# Mutating a nanobody against a Chloroflexota carrier domain-containing protein

The target, a carrier domain-containing protein from Chloroflexota: METITKNVQNLIAEALQVTIDEIPPNLAFGGIKQWDSMGHMGILLLLEERFGVPIDADVIATLTSIPAICTYLAEQEPVFSEKTGS

The starting nanobody: QVQLQESGGGLVQAGGSLRLSCAASGNIQTPDEMGWYRQAPGKEREFVASIKLSGSTSYADSVKGRFTISRDNAKNTVYLQMNSLKPEDTAVYYCAVIYSEGGTPGGFEAYWGQGTQVTVSS

A model of the two together, with the target as the first chain:
Amino acid sequence: METITKNVQNLIAEALQVTIDEIPPNLAFGGIKQWDSMGHMGILLLLEERFGVPIDADVIATLTSIPAICTYLAEQEPVFSEKTGS
Amino acid sequence: QVQLQESGGGLVQAGGSLRLSCAASGNIQTPDEMGWYRQAPGKEREFVASIKLSGSTSYADSVKGRFTISRDNAKNTVYLQMNSLKPEDTAVYYCAVIYSEGGTPGGFEAYWGQGTQVTVSS
């Protein structure tokens, strides 16, 4: 969980093009101005690319904070066949 | 339903300029936010620029001062004027549009274009 949290913080910093110092582990949609609607879609794009998270209405509505994203990723079955993301 | 038509890509020498366009059709509503992402060979898709219905803009640090985003709401079209192009700007550029029904993620509809290639030769 702690490693997942740091990975998500780094991913969000990359997606929003901000420094990791601006991404506390409890950050949520709207918590910084860069995490707006376009920024949210950018985060989801990287989640899809790196972790195979589908971008659908449920994901858009629910993966709206670092804790929510981390919980979602922790519930994923290990993806043996998707080593390209690590 | 919603369709995005990108245009304006191509091959240009370093220091040159290109203007990308992306027109959104299939929805009467004007997009709440429009923008551009890009993906260079061997890299992940990254944010380039966005513009809200209010006119507020955001740019990636790597393109600030060289790229200008604008939109024509009557045509539901977003433009990216790319000046002082560098070889590292070489990428497939993807249009992105967002329709929102309340400012929360639960009402967002997002659409992506097919991508247009921009190649900057040295």

The site spans the target's helical residues around Met38, Met41 and Ile60, and loop residues including Phe29, Lys33, Asp36 and Thr64. Numbering is sequential along each chain. All structures and outcomes here are computed predictions, with no experiment behind them.

Each candidate is compared with its parent, the best design so far. Mutated residues belong to the binder, and the partners they contact belong to the target.

## E33D, K52S, P105G

Q: Glu33 in CDR1 packs on Met38 and hydrogen-bonds to its backbone, Lys52 in CDR2 salt-bridges Asp36, and Pro105 in CDR3 meets Phe29, His40 and Thr64. What if all three shrink?

A: The candidate is predicted to bind far worse and has no reliable pose. Losing the salt bridge and loosening CDR3 may both contribute.

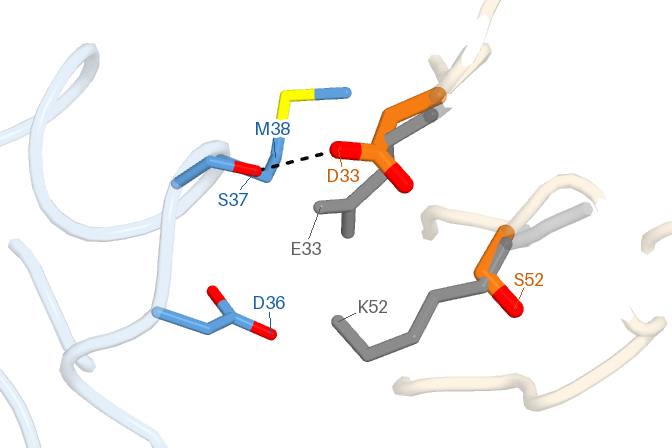
E33D and K52S near target Asp36, Ser37 and Met38, with old side chains gray, new ones orange and target residues blue. Here and below, any dashes link polar atoms that lie close in one sampled model; only those that persist from model to model count as bonds in the text.

## S50M, K52Y, F108Y

Q: Ser50 in CDR2 rests on Met38, Lys52 pairs with Asp36, and Phe108 in CDR3 contacts Ser37 and Ile60. How do larger replacements fare?

A: Predicted binding is much weaker, with no dependable placement. Tyrosine cannot supply lysine's charge, and methionine may crowd the target's Met38.

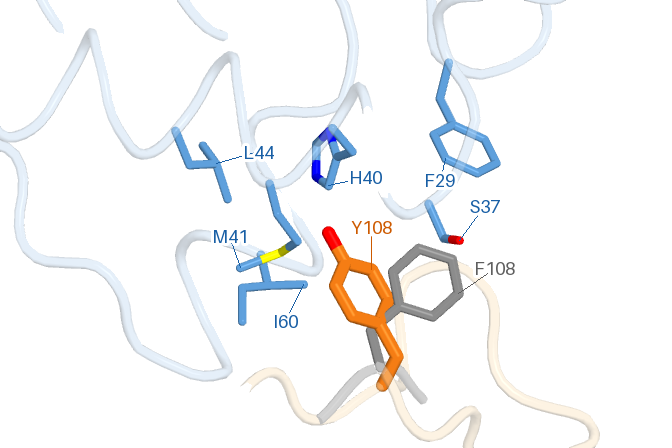
F108Y, overlaid on the parent's pose, near target Phe29, His40 and Ile60.

## P31A, K52R, S100R

Q: Pro31 in CDR1 and Ser100 in CDR3 have no lasting partners, while Lys52 pairs with Asp36. What do an alanine and two arginines do?

A: This candidate is predicted to bind worse, and its pose is uncertain. Position 52 stays positive, so the old contacts offer no clear explanation.

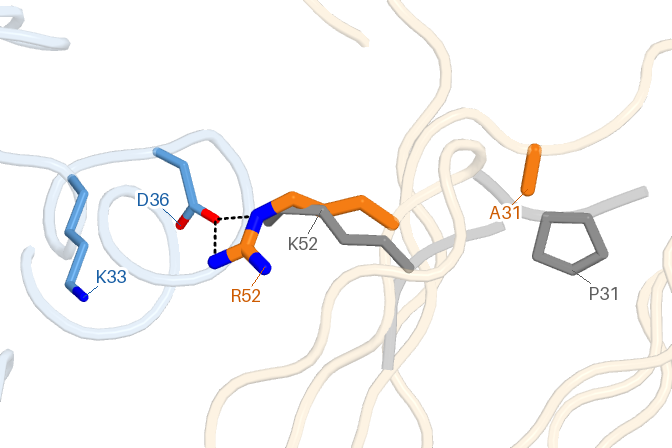
K52R and P31A with target Lys33 and Asp36.

## E33T, G35N, A110G

Q: Glu33 holds Met38, Gly35 in CDR1 grazes it, and Ala110 in CDR3 contacts Met41. What happens when all three change?

A: The nanobody is predicted to bind much more weakly, without a settled pose. Asparagine may lack room, and glycine removes a methyl group from beside the target's Met41.

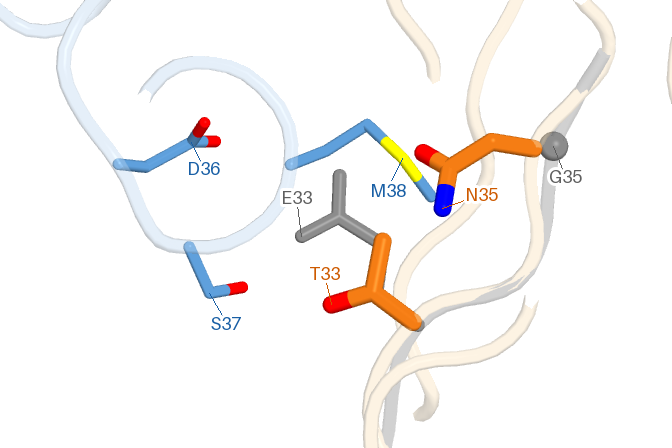
E33T and G35N, overlaid on the parent's pose, near target Asp36, Ser37 and Met38.

## S50Y, A96W, G103M

Q: Ser50 and CDR3's Ala96 both touch Met38, while Gly103 brushes Phe29. What does added bulk do?

A: It is predicted to make binding far worse, and no credible pose emerges. Two aromatics probably fill space the target's Met38 needs.

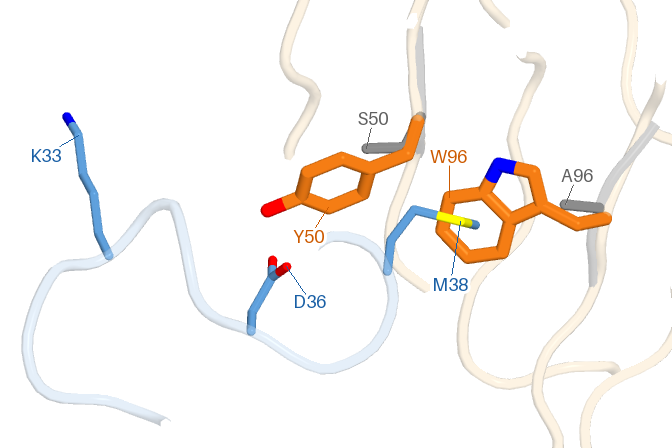
A96W and S50Y, overlaid on the parent's pose, near target Lys33, Asp36 and Met38.

## E33Y, I98R, G103D

Q: Glu33 contacts Met38, Ile98 in CDR3 covers Ser37, Met38 and Met41, and Gly103 skims Phe29. How do a ring and two charges fare?

A: Much weaker binding is predicted, with the placement unresolved. Arginine against two greasy methionines is one plausible cause.

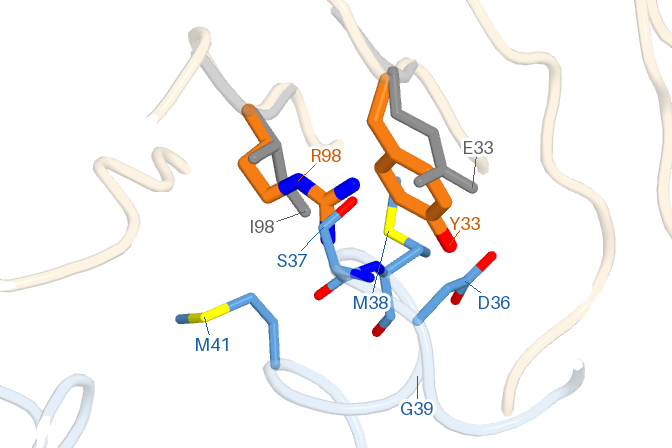
I98R and E33Y, overlaid on the parent's pose, near target Ser37, Met38 and Met41.

## K52R

Q: Lys52 salt-bridges Asp36. What does arginine do on its own?

A: The candidate is predicted to bind more tightly and becomes the parent. Arg52 keeps the bridge, despite lying near the target's positive Lys33. Its broad guanidinium group may engage the carboxylate better. The earlier setback with K52R therefore probably involved P31A or S100R.

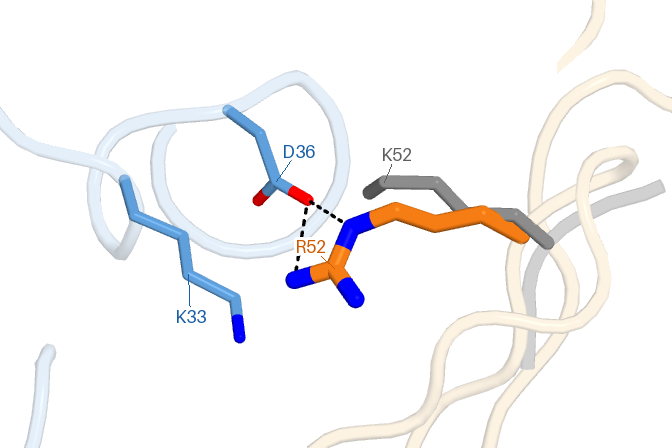
K52R with target Lys33 and Asp36.

## G106I

Q: Gly106 in CDR3 hardly reaches Ala61. What does isoleucine do here?

A: Binding is predicted to be weaker. Ile106 still only grazes the target's Ala61, while binder Glu33 loses a hydrogen bond to Ser37 and binder Ile98 leaves Met41. The bulk may shift neighbours without gaining packing.

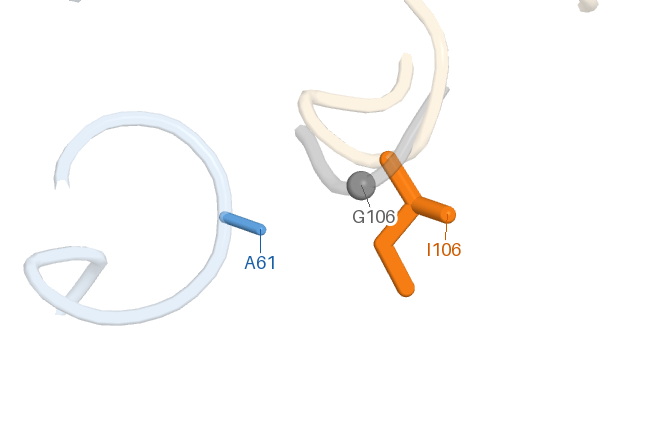
G106I with target Ala61.

## S58N, S100K, G106I

Q: Ser58 in CDR2 and Ser100 lack steady partners, and Gly106 brushes Ala61. What happens when they change together?

A: This combination is predicted to bind worse. Ile106 packs on Phe29 and Thr64, but Asn58 and Lys100 make only glancing contact. The same two interactions disappear as with G106I alone, along with binder Pro105's packing on Phe29, perhaps outweighing the gain.

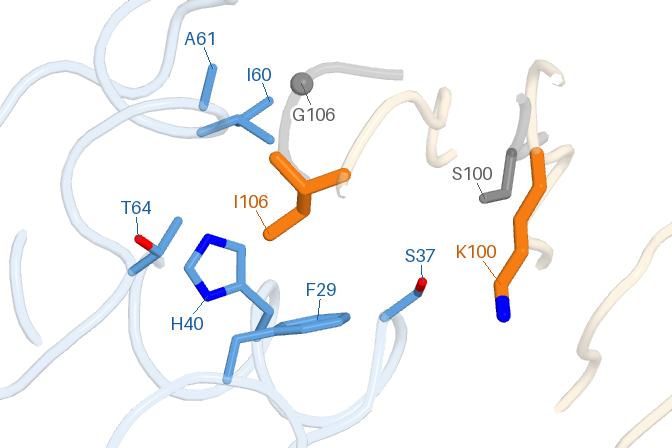
G106I and S100K with target residues including Phe29, Ser37 and Thr64.

## G35Y, S50K, F108M

Q: Gly35 and Ser50 border Met38, while Phe108 now meets Phe29, Ser37, His40 and Ile60. How do their replacements fare?

A: The candidate is predicted to bind far more weakly and finds no convincing pose. Crowding around the target's Met38 is a likely cause, though losing the binder's ring may also matter.

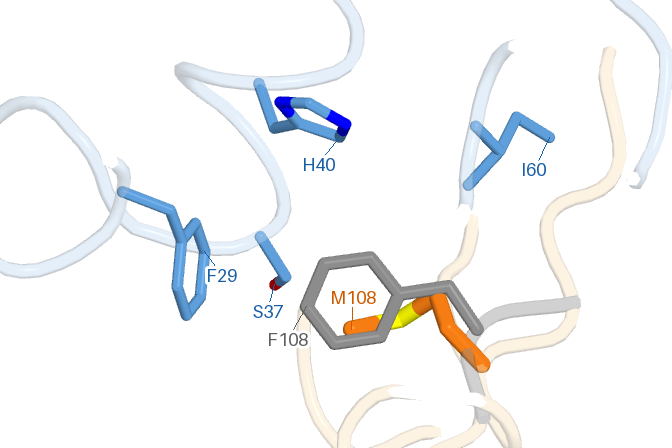
F108M, overlaid on the parent's pose, with target Phe29, Ser37, His40 and Ile60.

## E33D, S58N, S100K

Q: Glu33 hydrogen-bonds to Ser37 and the Met38 backbone, close to the like-charged Asp36. What if it shortens while the unengaged Ser58 and Ser100 change?

A: Tighter binding is predicted, and all three mutations carry forward. Asp33 keeps the Ser37 bond but withdraws from Met38 and Asp36. Asn58 hydrogen-bonds to Asp36 and the Lys33 backbone and packs on Gln34, while Lys100 grazes Ser37. Binder Arg52 also gains packing on Asp36. Less repulsion and more polar pairing may help, but no mutation is isolated.

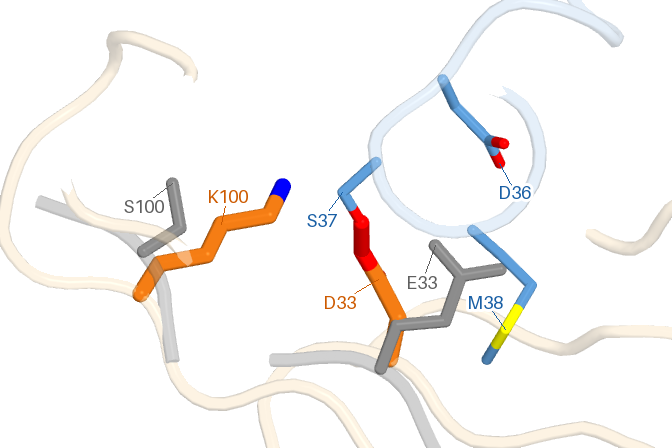
E33D and S100K with target Asp36, Ser37 and Met38.

## Q29R, G106I, E109N

Q: Gln29 in CDR1 and Glu109 in CDR3 have no steady partners, and Gly106 skims Ala61. What does this trio do?

A: It is predicted to bind better and becomes the parent. Ile106 packs on Phe29, Ile60 and Thr64, and binder Phe108 gains Met41. Binder Pro105 gives up packing on Phe29 and Ile60, and binder Asp33 loses its Ser37 bond. Arg29 and Asn109 remain unengaged. Isoleucine may suit this nonpolar patch, but its earlier results suggest that any benefit depends on the surrounding sequence.

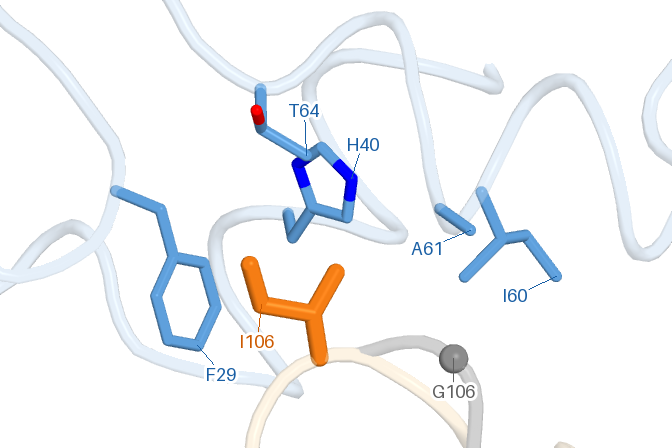
G106I, with the old binder overlaid on the new pose, near target Phe29, Ile60 and Thr64.

## T57I, P105H, F108L

Q: Thr57 in CDR2 hydrogen-bonds through its backbone to Lys33, Pro105 brushes Phe29, and Phe108 contacts Ser37, His40, Met41 and Ile60. What follows from replacing them?

A: Predicted binding gets worse. Ile57 loses the hydrogen bond, His105 has no lasting partner, and Leu108 misses His40. These small losses may add up.

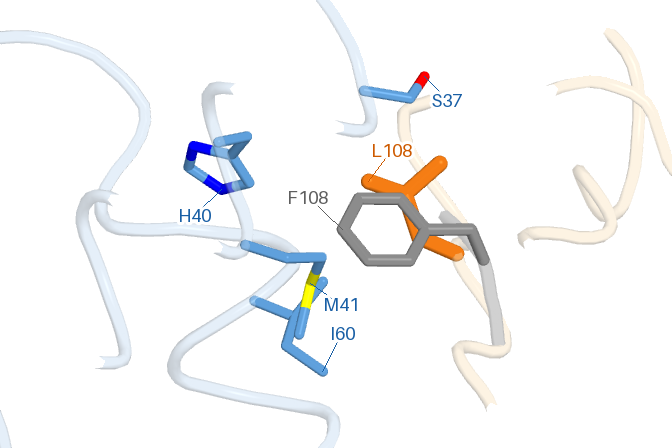
F108L with target Ser37, His40, Met41 and Ile60.

## G35I

Q: Gly35 lightly touches Met38. What does isoleucine alone do?

A: The nanobody is predicted to bind far worse, with no trustworthy pose. As with asparagine and tyrosine here, the side chain probably takes room the target's Met38 needs.

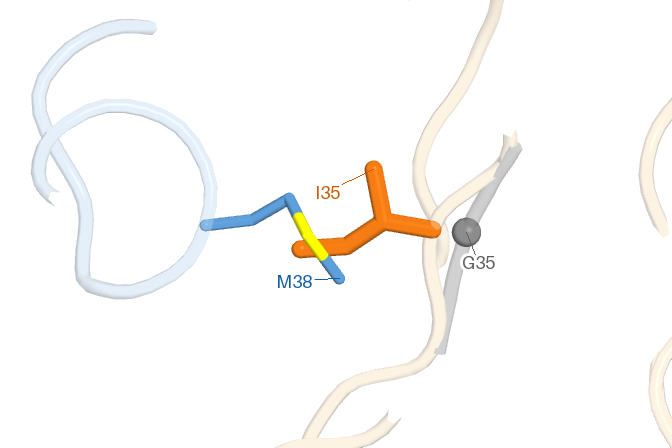
G35I, overlaid on the parent's pose, with target Met38.

## R52D, N58Y, I98Q

Q: Arg52 engages Asp36 and the Lys33 backbone, Asn58 rests on Gln34, and Ile98 contacts Ser37 and Met38. How does changing their chemistry turn out?

A: A large weakening is predicted, and the pose is uncertain. Asp52 would probably repel the target's Asp36, and glutamine adds polarity beside its Met38.

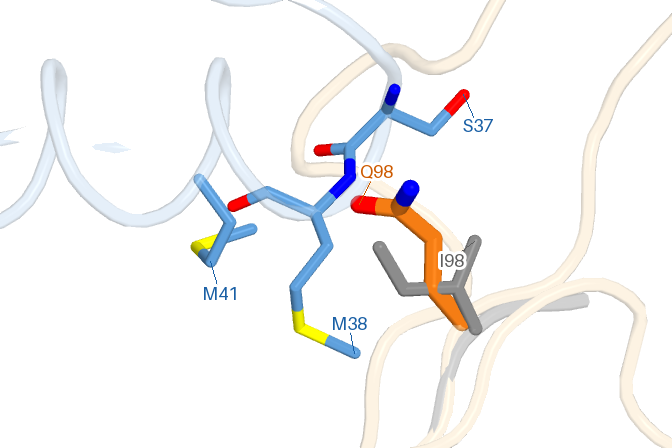
I98Q, overlaid on the parent's pose, with target Ser37, Met38 and Met41.

## S50Y

Q: Ser50 packs on Met38. What does tyrosine do by itself?

A: It is predicted to bind much worse, without a reliable placement. Methionine and lysine here also came with large losses, suggesting that space is tight.

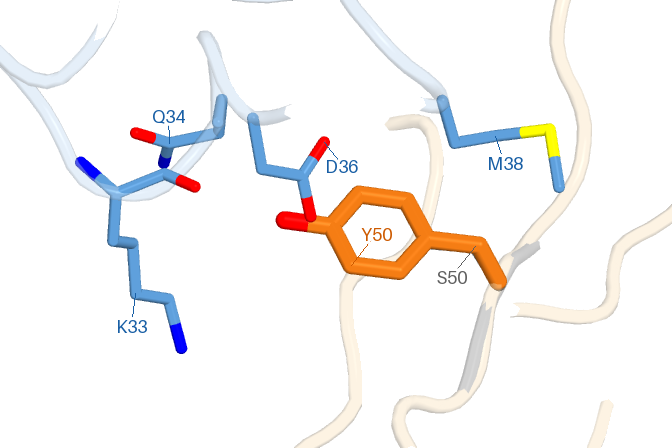
S50Y, overlaid on the parent's pose, near target Lys33, Gln34, Asp36 and Met38.

## D33L, R52P, I98V

Q: Asp33 lies near Asp36, Arg52 salt-bridges it, and Ile98 touches Ser37 and Met38. What do three nonpolar replacements do?

A: The candidate is predicted to bind far more weakly, and no clear pose remains. Proline removes the salt bridge and may distort CDR2, though the other mutations could contribute.

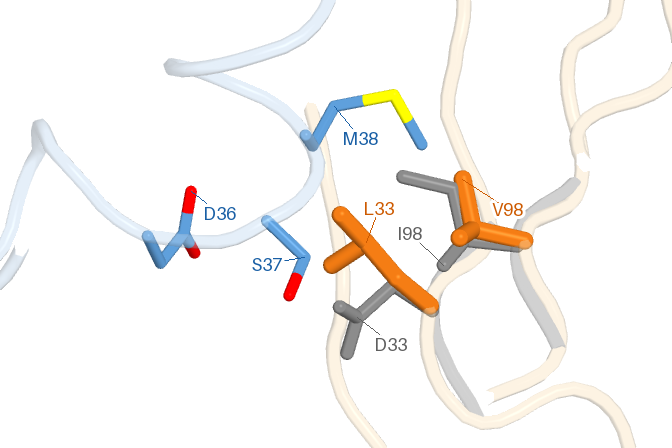
I98V and D33L, overlaid on the parent's pose, with target Asp36, Ser37 and Met38.

## The final design

The best design carries Q29R, E33D, K52R, S58N, S100K, G106I and E109N. It is predicted to bind far better than the start, with a confidently modelled interface.

Its sequence: QVQLQESGGGLVQAGGSLRLSCAASGNIRTPDDMGWYRQAPGKEREFVASIRLSGSTNYADSVKGRFTISRDNAKNTVYLQMNSLKPEDTAVYYCAVIYKEGGTPIGFNAYWGQGTQVTVSS

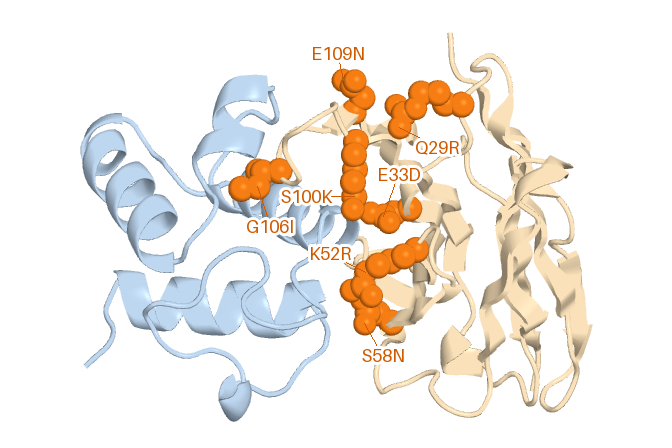
The final complex, target pale blue and binder pale orange, with side chains that differ from the start as orange spheres.

## What this target wants

The predictions favor room for the target's Met38: small binder residues at Gly35, Ser50 and Ala96, with Tyr37 and Ile98 packing alongside. They also favor a positive charge at binder position 52 facing the target's Asp36, with arginine preferred to lysine. Nearby, binder Thr57 and Asn58 hold the target's Lys33 and Gln34.

Nonpolar binder residues Ile106, Phe108, Ala110 and Trp112 cover the target's Phe29, Met41, Leu45 and Ile60, although Ile106 appears useful only in some backgrounds. In the framework, binder Glu44 salt-bridges the target's Arg50, a pairing no candidate tests.

The clearest thing to avoid is bulk at binder positions 35 and 50. Losing the positive charge at 52 or putting a polar residue at 98 also looks unfavorable, though these changes appear only alongside other mutations.